# Side-chain requirements of a minibinder against HypA

The target is the hydrogenase maturation factor HypA from Chloroflexota.

Target sequence: MNHRNEIEAARAMLTKVLQHAREHDAAKVNHLHIAIGEIAELDQDLILAHWRDLSKGTLAESAQLHFRAIAADAQCMACFKKYHPEGGEIRCPYCGSYGAKILSGEEFYIESIETEIK

Starting binder sequence: QEHLTAYFNGQRFFTPEAVLDYIRSEMGLKVLRVEEKPDRLNITVEDKNGRRRLITVFVRLRV

This is the structural model for those sequences.
């Protein structure tokens, strides 16, 4: 239903990858390894579908995308206990506060790029 | 000895040499050149067919 974040994520990623490929005179992009946080609220299948559409006719058209999940971790700023947010729930399970600092789990970035050199 | 955090092929590495060792031993690729930049390693390799590839591994600040 709401695909705007996944399209924008795929577009931003493609822009960065194509810039990288041109800087290194790549013949094509073979592999992308992508880290995605489990509470980033991004659907991997939708990102891949948008990537395949956006990358048509580019050096990245045939790239394989490999996703790695980053576990969510939060620290309550009221009681300072650390916890794993269940189902994306940020509320501290120990004291009920919503004032947590997210330590990990919201990331989306490229970990590695493999290209074929001309 | 440098400390970094890099993920490559689903594995965590803490030094550039560990990444190179993985590429040589687990992937069976010949490392031709390594360029270390503040935010990445650019590793030129040669496969068994003589084809050259560039593997760029982005690094994160040490933990």
């Amino acid at each position: 239903m709401n695909h705007r974040n996944e399209i924008e994520a795929a577009r931003a990623m493609l822009t960065k990858v194509l810039q990288h490929a041109r800087e290194h005179d790549a013949a094509k992009v073979n592999h992308l390894h992508i880290a995605i946080g489990e509470i980033a609220e991004l659907d991997q299948d939708l990102i891949l579908a948008h990537w395949r559409d956006l990358s048509k006719g580019t050096l990245a058209e045939s790239a394989q995308l490999h996703f790695r999940a980053i576990a969510a971790d939060a620290q309550c700023m009221a009681c300072f206990k650390k916890y794993h947010p269940e189902g994306g729930e940020i509320r501290c399970p120990y004291c009920g506060s919503y004032g947590a600092k997210i330590l990990s789990g919201e990331e989306f970035y490229i970990e590695s790029i493999e290209t074929e050199i001309k | 000895q440098e400390h970094l955090t890099a993920y490559f092929n689903g594995q965590r590495f803490f030094t550039p040499e560990a990444v190179l060792d993985y590429i040589r031993s687990e992937m069976g690729l010949k490392v031709l050149r390594v360029e270390e930049k503040p935010d990445r390693l650019n590793i030129t390799v040669e496969d068994k067919n003589g084809r050259r590839r560039l593997i760029t591994v982005f690094v994160r600040l040490r933990v």

All structures and binding outcomes described here are computed predictions rather than measurements.

## Binder strand 5 and its aromatic neighbours

Trial 1 applies Y7G/L54Y to the starting design, the first parent (the best design so far). Binder Y7, in strand 1, rests against target R68 and E111, while L54, in strand 5, lies against target H24 and I117 and shares a backbone hydrogen bond with T115. For this binder, the pair is predicted to hinder binding severely. No reliable complex emerges, so the loss of one ring cannot be distinguished from possible crowding by the other.

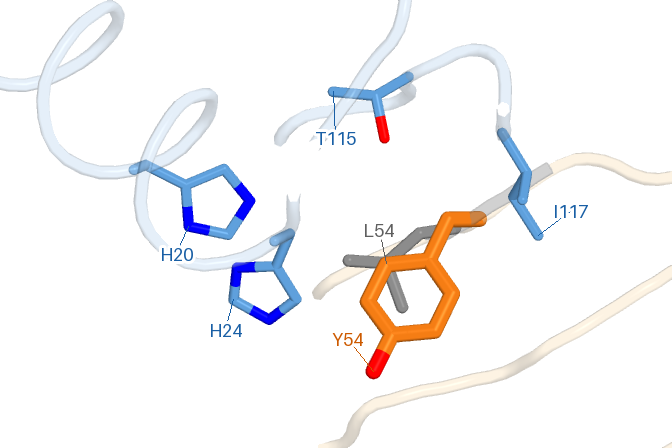
Binder L54Y with target H20, H24, T115 and I117; close-ups show the old side chain in gray, the new in orange and target residues in blue. Dashes in these pictures mark polar contacts in a single prediction; the text follows the consensus of the predictions, so the two can differ.

Trial 2 makes F58L in strand 5, where the phenylalanine contacts target I110, E111 and I113 and pairs with the E111 backbone. Predicted binding is greatly weakened relative to the parent. Leucine retains these interactions except the one with I113, suggesting that a smaller hydrophobic side chain cannot span the surface covered by the ring.

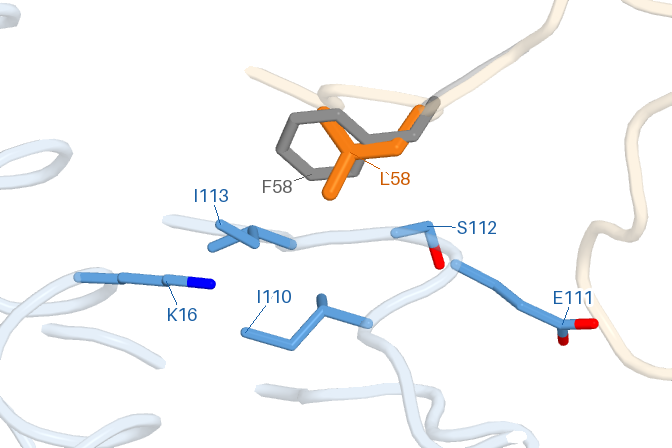
Binder F58L with target K16, I110, E111, S112 and I113.

Trial 3, L54N/F58G, replaces both the leucine against target H24 and I117 and the ring against target I110, E111 and I113. The modelled interface is far worse than the parent's. The binder cannot be placed with confidence, plausibly because two nonpolar anchors on one strand disappear together.

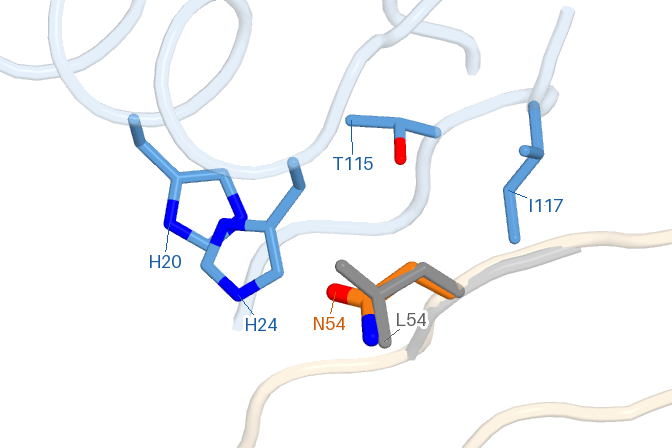
Binder L54N with target H20, H24, T115 and I117.

Trial 4, R53A/F58R, changes the same ring along with binder R53, which lies against target E114 and forms a salt bridge to it. For this pair, computed binding is much lower. A53 only grazes the target, and R58 keeps the backbone bond but contacts target Y109 and E111, leaving both isoleucines. Binder L54 also loses target I117. A new hydrogen bond from binder R60 to target Y109 apparently cannot offset the lost packing and charge pairing.

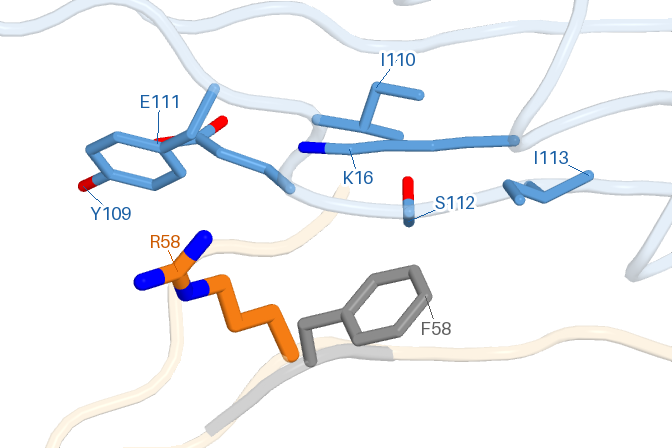
Binder F58R with target K16, Y109, I110, E111, S112 and I113.

Trial 5 combines L54N/F58L, again altering the side chains that meet target H24 and I117 and the patch around target I113. The combination is expected to hinder binding severely, and it yields no dependable binding geometry. Because F58L is already very costly alone, the contribution of the polar asparagine remains unresolved.

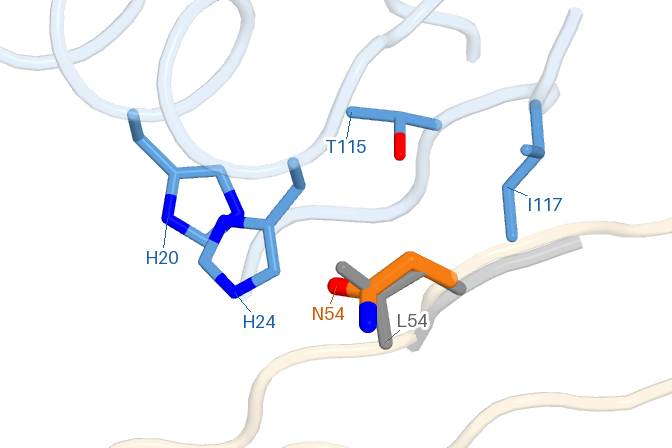
Binder L54N beside target H20, H24, T115 and I117.

## The flanks facing target S112 and H24

Trial 6 introduces F8Y/N42F. Binder F8, in strand 1, rests on target S112, whereas N42, in strand 4, only brushes the target's helical H20 and H24. Predicted binding is essentially unchanged, and the parent is retained. Y8 keeps the S112 contact, F42 settles against H24, and binder F58 also reaches S112. Extra contact at these margins seems to bring little net benefit.

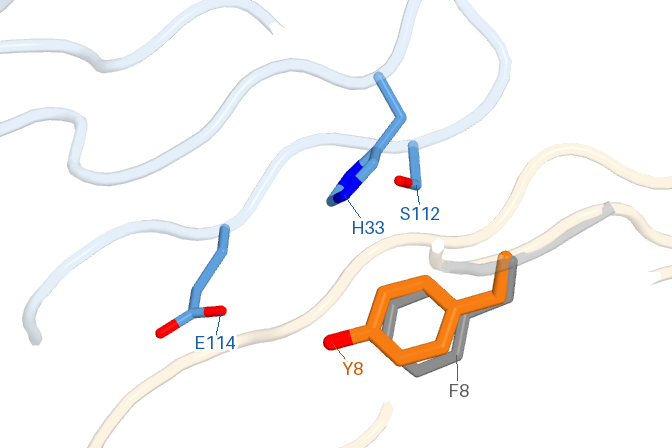
Binder F8Y with target H33, S112 and E114.

Trial 7 makes V57S at a strand 5 position that scarcely meets target E111 and S112. The computed interface is worse than the parent's. Serine is equally peripheral, but target S112 loses contact with binder F8 and gains it with F58. Valine's branched side chain favors strands, so its role may be to support the binder's own structure.

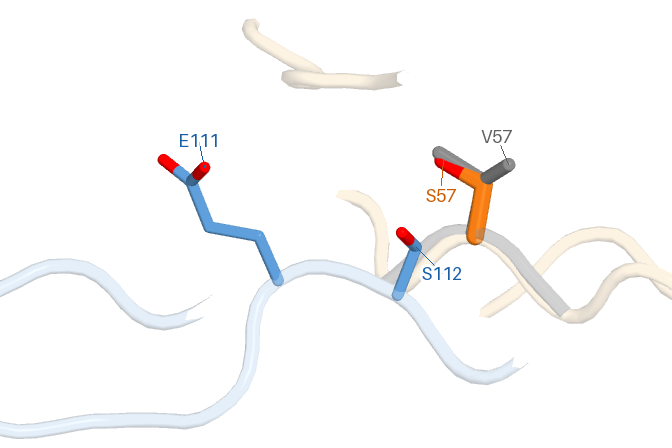
Binder V57S with target E111 and S112.

Trial 8, N42S/L54I, shortens the asparagine near target H20 and H24 and reshapes the leucine against target H24 and I117. Modelled binding to the target is lower. S42 stays marginal and I54 keeps the leucine's partners, although binder F8 leaves target S112. The local contacts do not explain the decline.

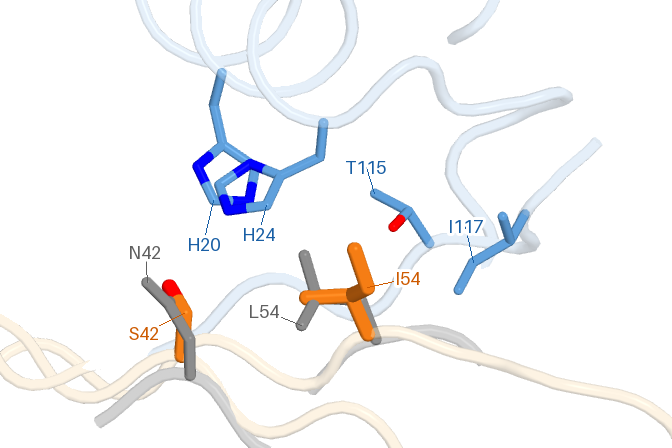
Binder L54I and N42S with target H20, H24, T115 and I117.

Trial 9, N42K/R52G, changes that loosely engaged asparagine together with binder R52, a strand 5 residue that lies against target I117 and bonds to its backbone. These substitutions are predicted to hinder binding. K42 gains packing and a hydrogen bond with target H24, while G52 retains only the backbone bond. Lost cover over I117, or glycine's flexibility, may outweigh the gain, though neither substitution is tested alone.

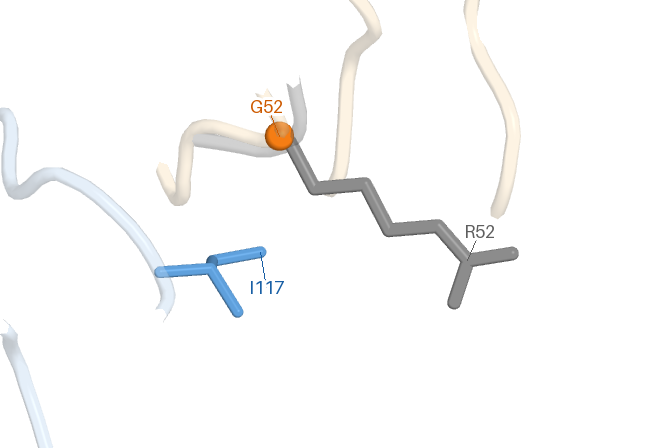
Binder R52G with target I117.

## Along the target strand from I110 to E116

Trial 10, Y7H/F58Q, replaces the tyrosine against target R68 and E111 and the phenylalanine against target I110, E111 and I113. Predicted binding is greatly weakened, with no trustworthy arrangement of the two chains. Exchanging both rings around E111 for smaller polar groups probably removes too much packing surface.

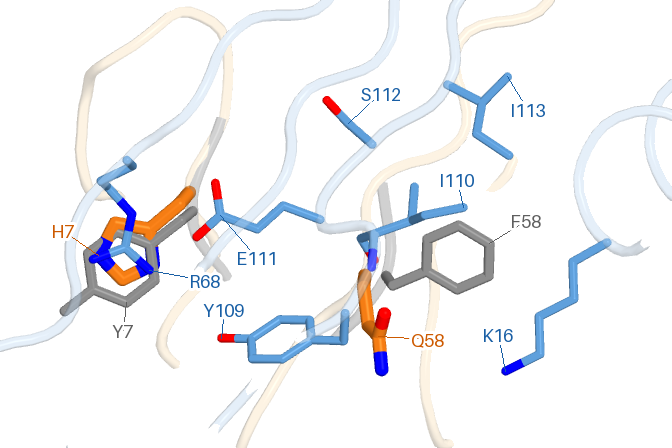
Binder F58Q and Y7H with target K16, R68, Y109, I110, E111, S112 and I113.

Trial 11 changes only the ring over target I110, E111 and I113, through F58N. The modelled interface is far poorer than the parent's. Asparagine keeps the E111 interactions and hydrogen-bonds to the I110 backbone, but packs against neither isoleucine. Binder F8 also loses target S112, and binder R53 its salt bridge. A polar bond appears to be a poor replacement for nonpolar burial here.

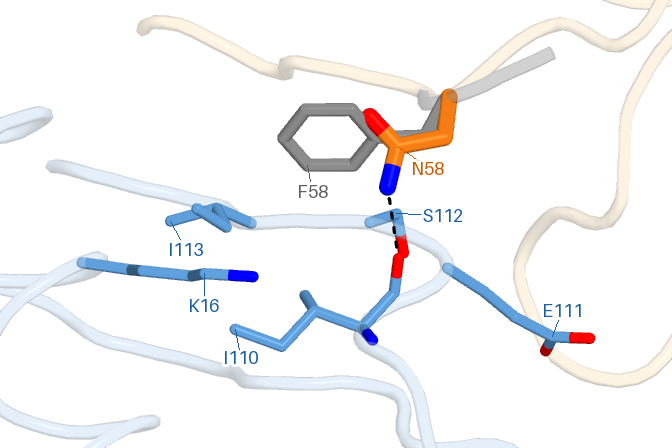
Binder F58N with target K16, I110, E111, S112 and I113.

Trial 12 makes R53K, exchanging the arginine that contacts target E114 and pairs with its charge. Computed binding is higher, and this variant becomes the parent. Lysine still lies against E114 but forms its salt bridge with target E116. The benefit may come from engaging both glutamates, one through the aliphatic chain and the other through the terminal charge.

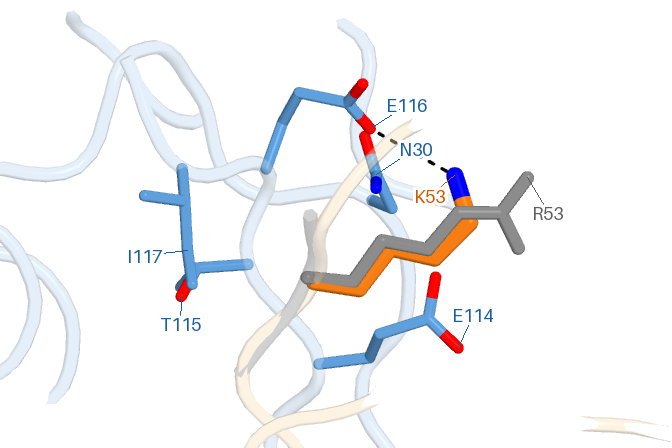
Binder R53K with target N30, E114, T115, E116 and I117.

Trial 13 introduces R52M/T56H. Binder R52 rests on target I117, while T56 contacts and hydrogen-bonds to target H20 and pairs with the I113 backbone. For this binder, the pair is expected to hinder binding severely. M52 preserves the I117 interactions, whereas H56 keeps its backbone bond but leaves H20 for target H24 and I113. Binder F58 now meets H20, and L54 adds a hydrogen bond to target T115. Losing threonine's compact fit against the helix is a plausible cause, although M52 may contribute.

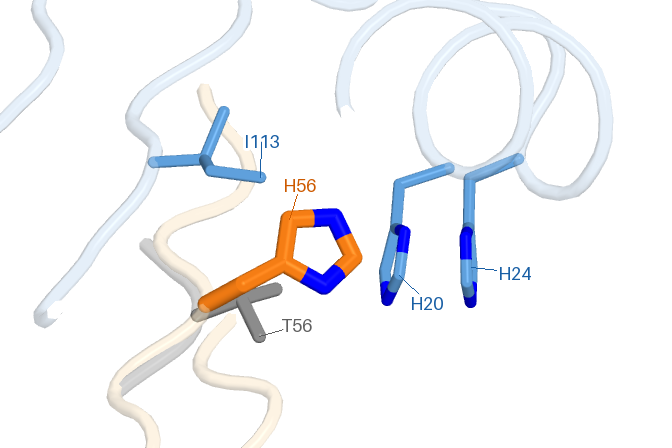
Binder T56H with target H20, H24 and I113.

Trial 14, V57Y, enlarges the valine that skims target E111 and S112. Predicted binding is weakened relative to the parent. Tyrosine takes over the S112 contact from binder F8, binder F58 trades packing on target E111 for H20, and binder L61 gains packing and a backbone bond with target I110. The ring seems to rearrange the interface unprofitably and, like serine, lacks valine's beta branching.

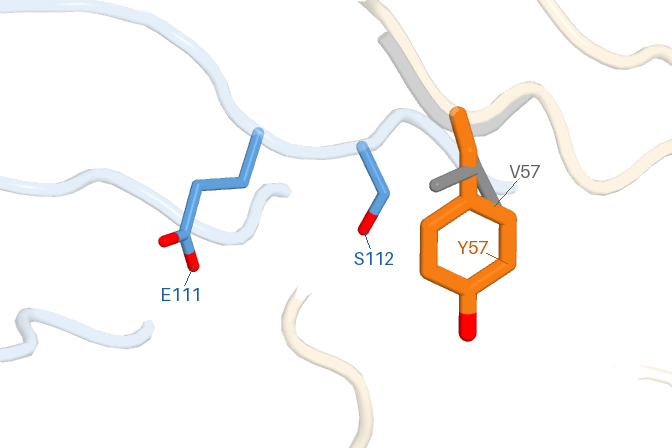
Binder V57Y with target E111 and S112.

## The binder's periphery and the target glutamates

Trial 15 makes T5I/F8L. Binder T5 is a loop residue without persistent target contact, and F8 lies against target S112. The computed interface is better than the parent's, so both substitutions join R53K. I5 remains unengaged, L8 only grazes S112, and binder N9 recovers the hydrogen bond to target H33 seen in the starting design. A smaller residue at position 8 may let its neighbour settle, but the credit cannot be divided between the substitutions.

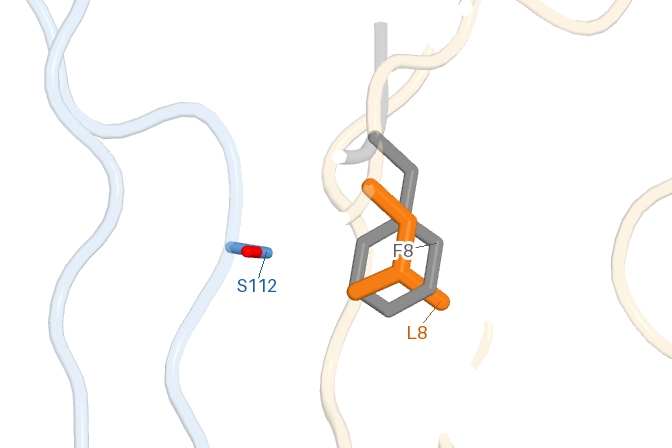
Binder F8L with target S112.

Trial 16, K53W/V57S, replaces the lysine, which in this parent contacts target E114 without a steady salt bridge, and the valine near target E111 and S112. Modelled binding is much lower. W53 turns to target N30 and S57 stays marginal. Binder N9 loses its bond to target H33 and R52 its packing on target I117, while F58 gains target S112. V57S was unfavorable alone, and removing a positive charge beside two glutamates probably adds to the cost.

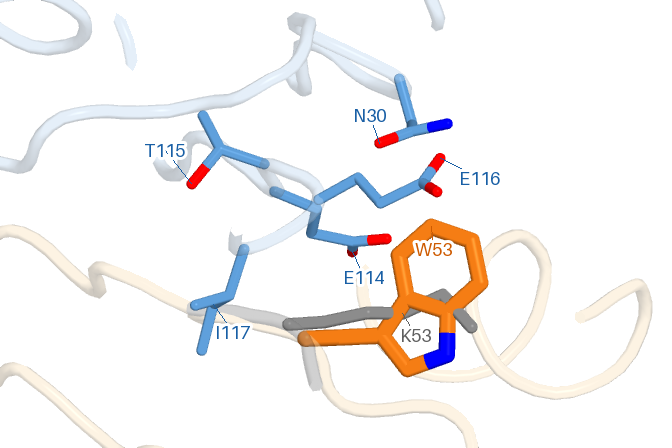
Binder K53W with target N30, E114, T115, E116 and I117.

Trial 17 introduces F14S/P16A, in a binder loop and helix 1 respectively, where neither original residue has lasting contact with the target. The pair is predicted to help binding and is carried into the new parent. Neither replacement engages the target, so direct contacts do not explain the gain; an effect on the binder's fold is possible.

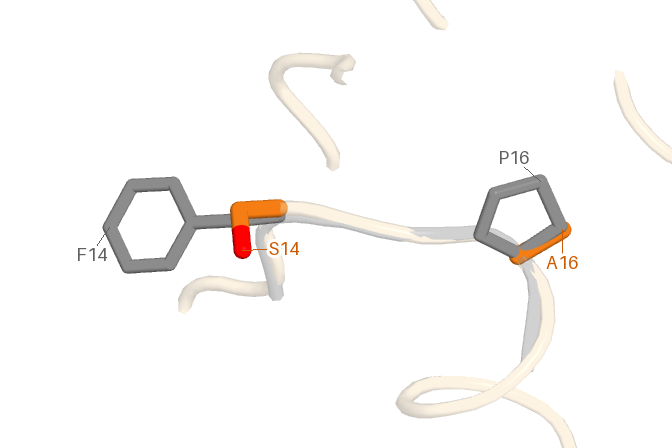
Binder F14S and P16A, with no target residue close enough to be drawn.

Trial 18, L8M/R51K, alters the leucine that brushes target S112 and a strand 5 arginine that brushes target E116. Predicted binding is weakened relative to the parent. M8 has no stable target contact, while K51 forms a salt bridge with E116. That bridge may compete with binder K53 for the same glutamate, or methionine may suit strand 1 less well.

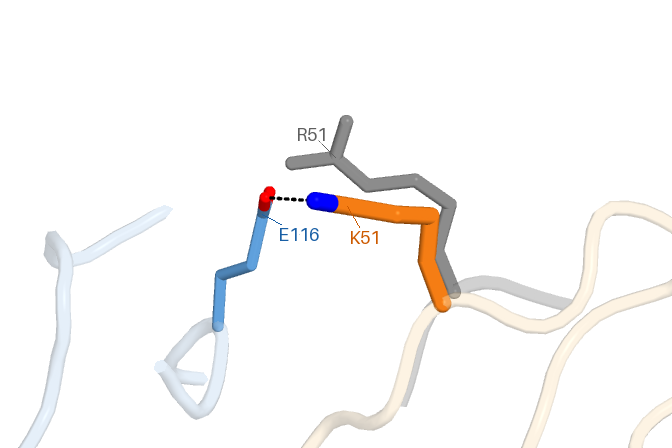
Binder R51K with target E116.

Trial 19 makes N42D/K53R. Binder N42 lies at the edge of target H20 and H24, and K53 in this parent contacts target E114 and bridges to E116. Computed binding is lower, and the parent stands. D42 only skims H24, while arginine returns the salt bridge to E114. This agrees with the preference for lysine in trial 12, although the added negative charge may also matter.

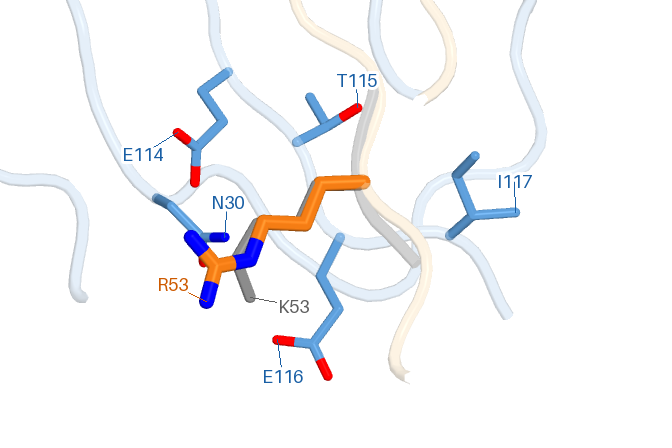
Binder K53R with target N30, E114, T115, E116 and I117.

## What the HypA surface asks of a binder

The best design carries T5I/F8L/F14S/P16A/R53K. Its predicted binding is far better than that of the starting design, and its interface is modelled with confidence.

Final binder sequence: QEHLIAYLNGQRFSTAEAVLDYIRSEMGLKVLRVEEKPDRLNITVEDKNGRRKLITVFVRLRV

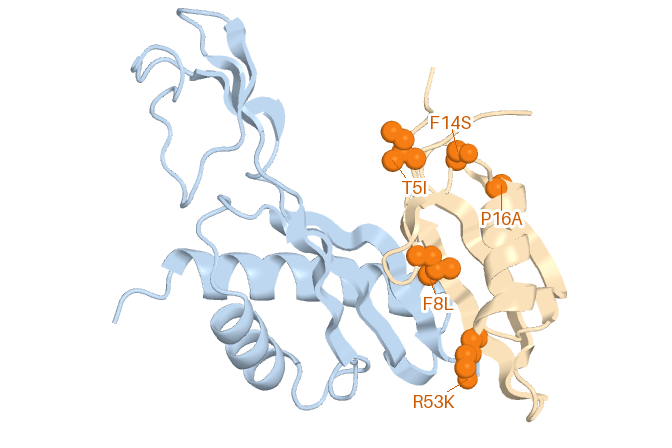
The final complex, with the target in pale blue, the binder in pale orange and side chains that differ from the start as orange spheres.

The predictions favor a binder strand whose residues 52, 54, 56 and 58 pair through the backbone with target I117, T115, I113 and E111, respectively. The clearest side-chain preference is for phenylalanine at 58, covering target I110 and I113. Lysine is preferred to arginine at 53, beside target E114 and E116, and valine to serine or tyrosine at 57. Paired substitutions suggest, less directly, keeping leucine at 54 against target H24 and I117, threonine at 56 against target H20, and a long side chain at 52 over I117.

Binder Y7 against target R68 and E111, N9 bonded to target H33, and I55 against target E114 complete the modelled interface. T5I/F8L and F14S/P16A are each favored as a pair, despite making little or no direct contact.

The predictions argue against smaller or polar residues at 58, and more tentatively against glycine in the contacting strands, bulk at 56 and loss of the positive charge at 53. They give little reason to pursue extra peripheral contacts, which repeatedly appear without any improvement in computed binding.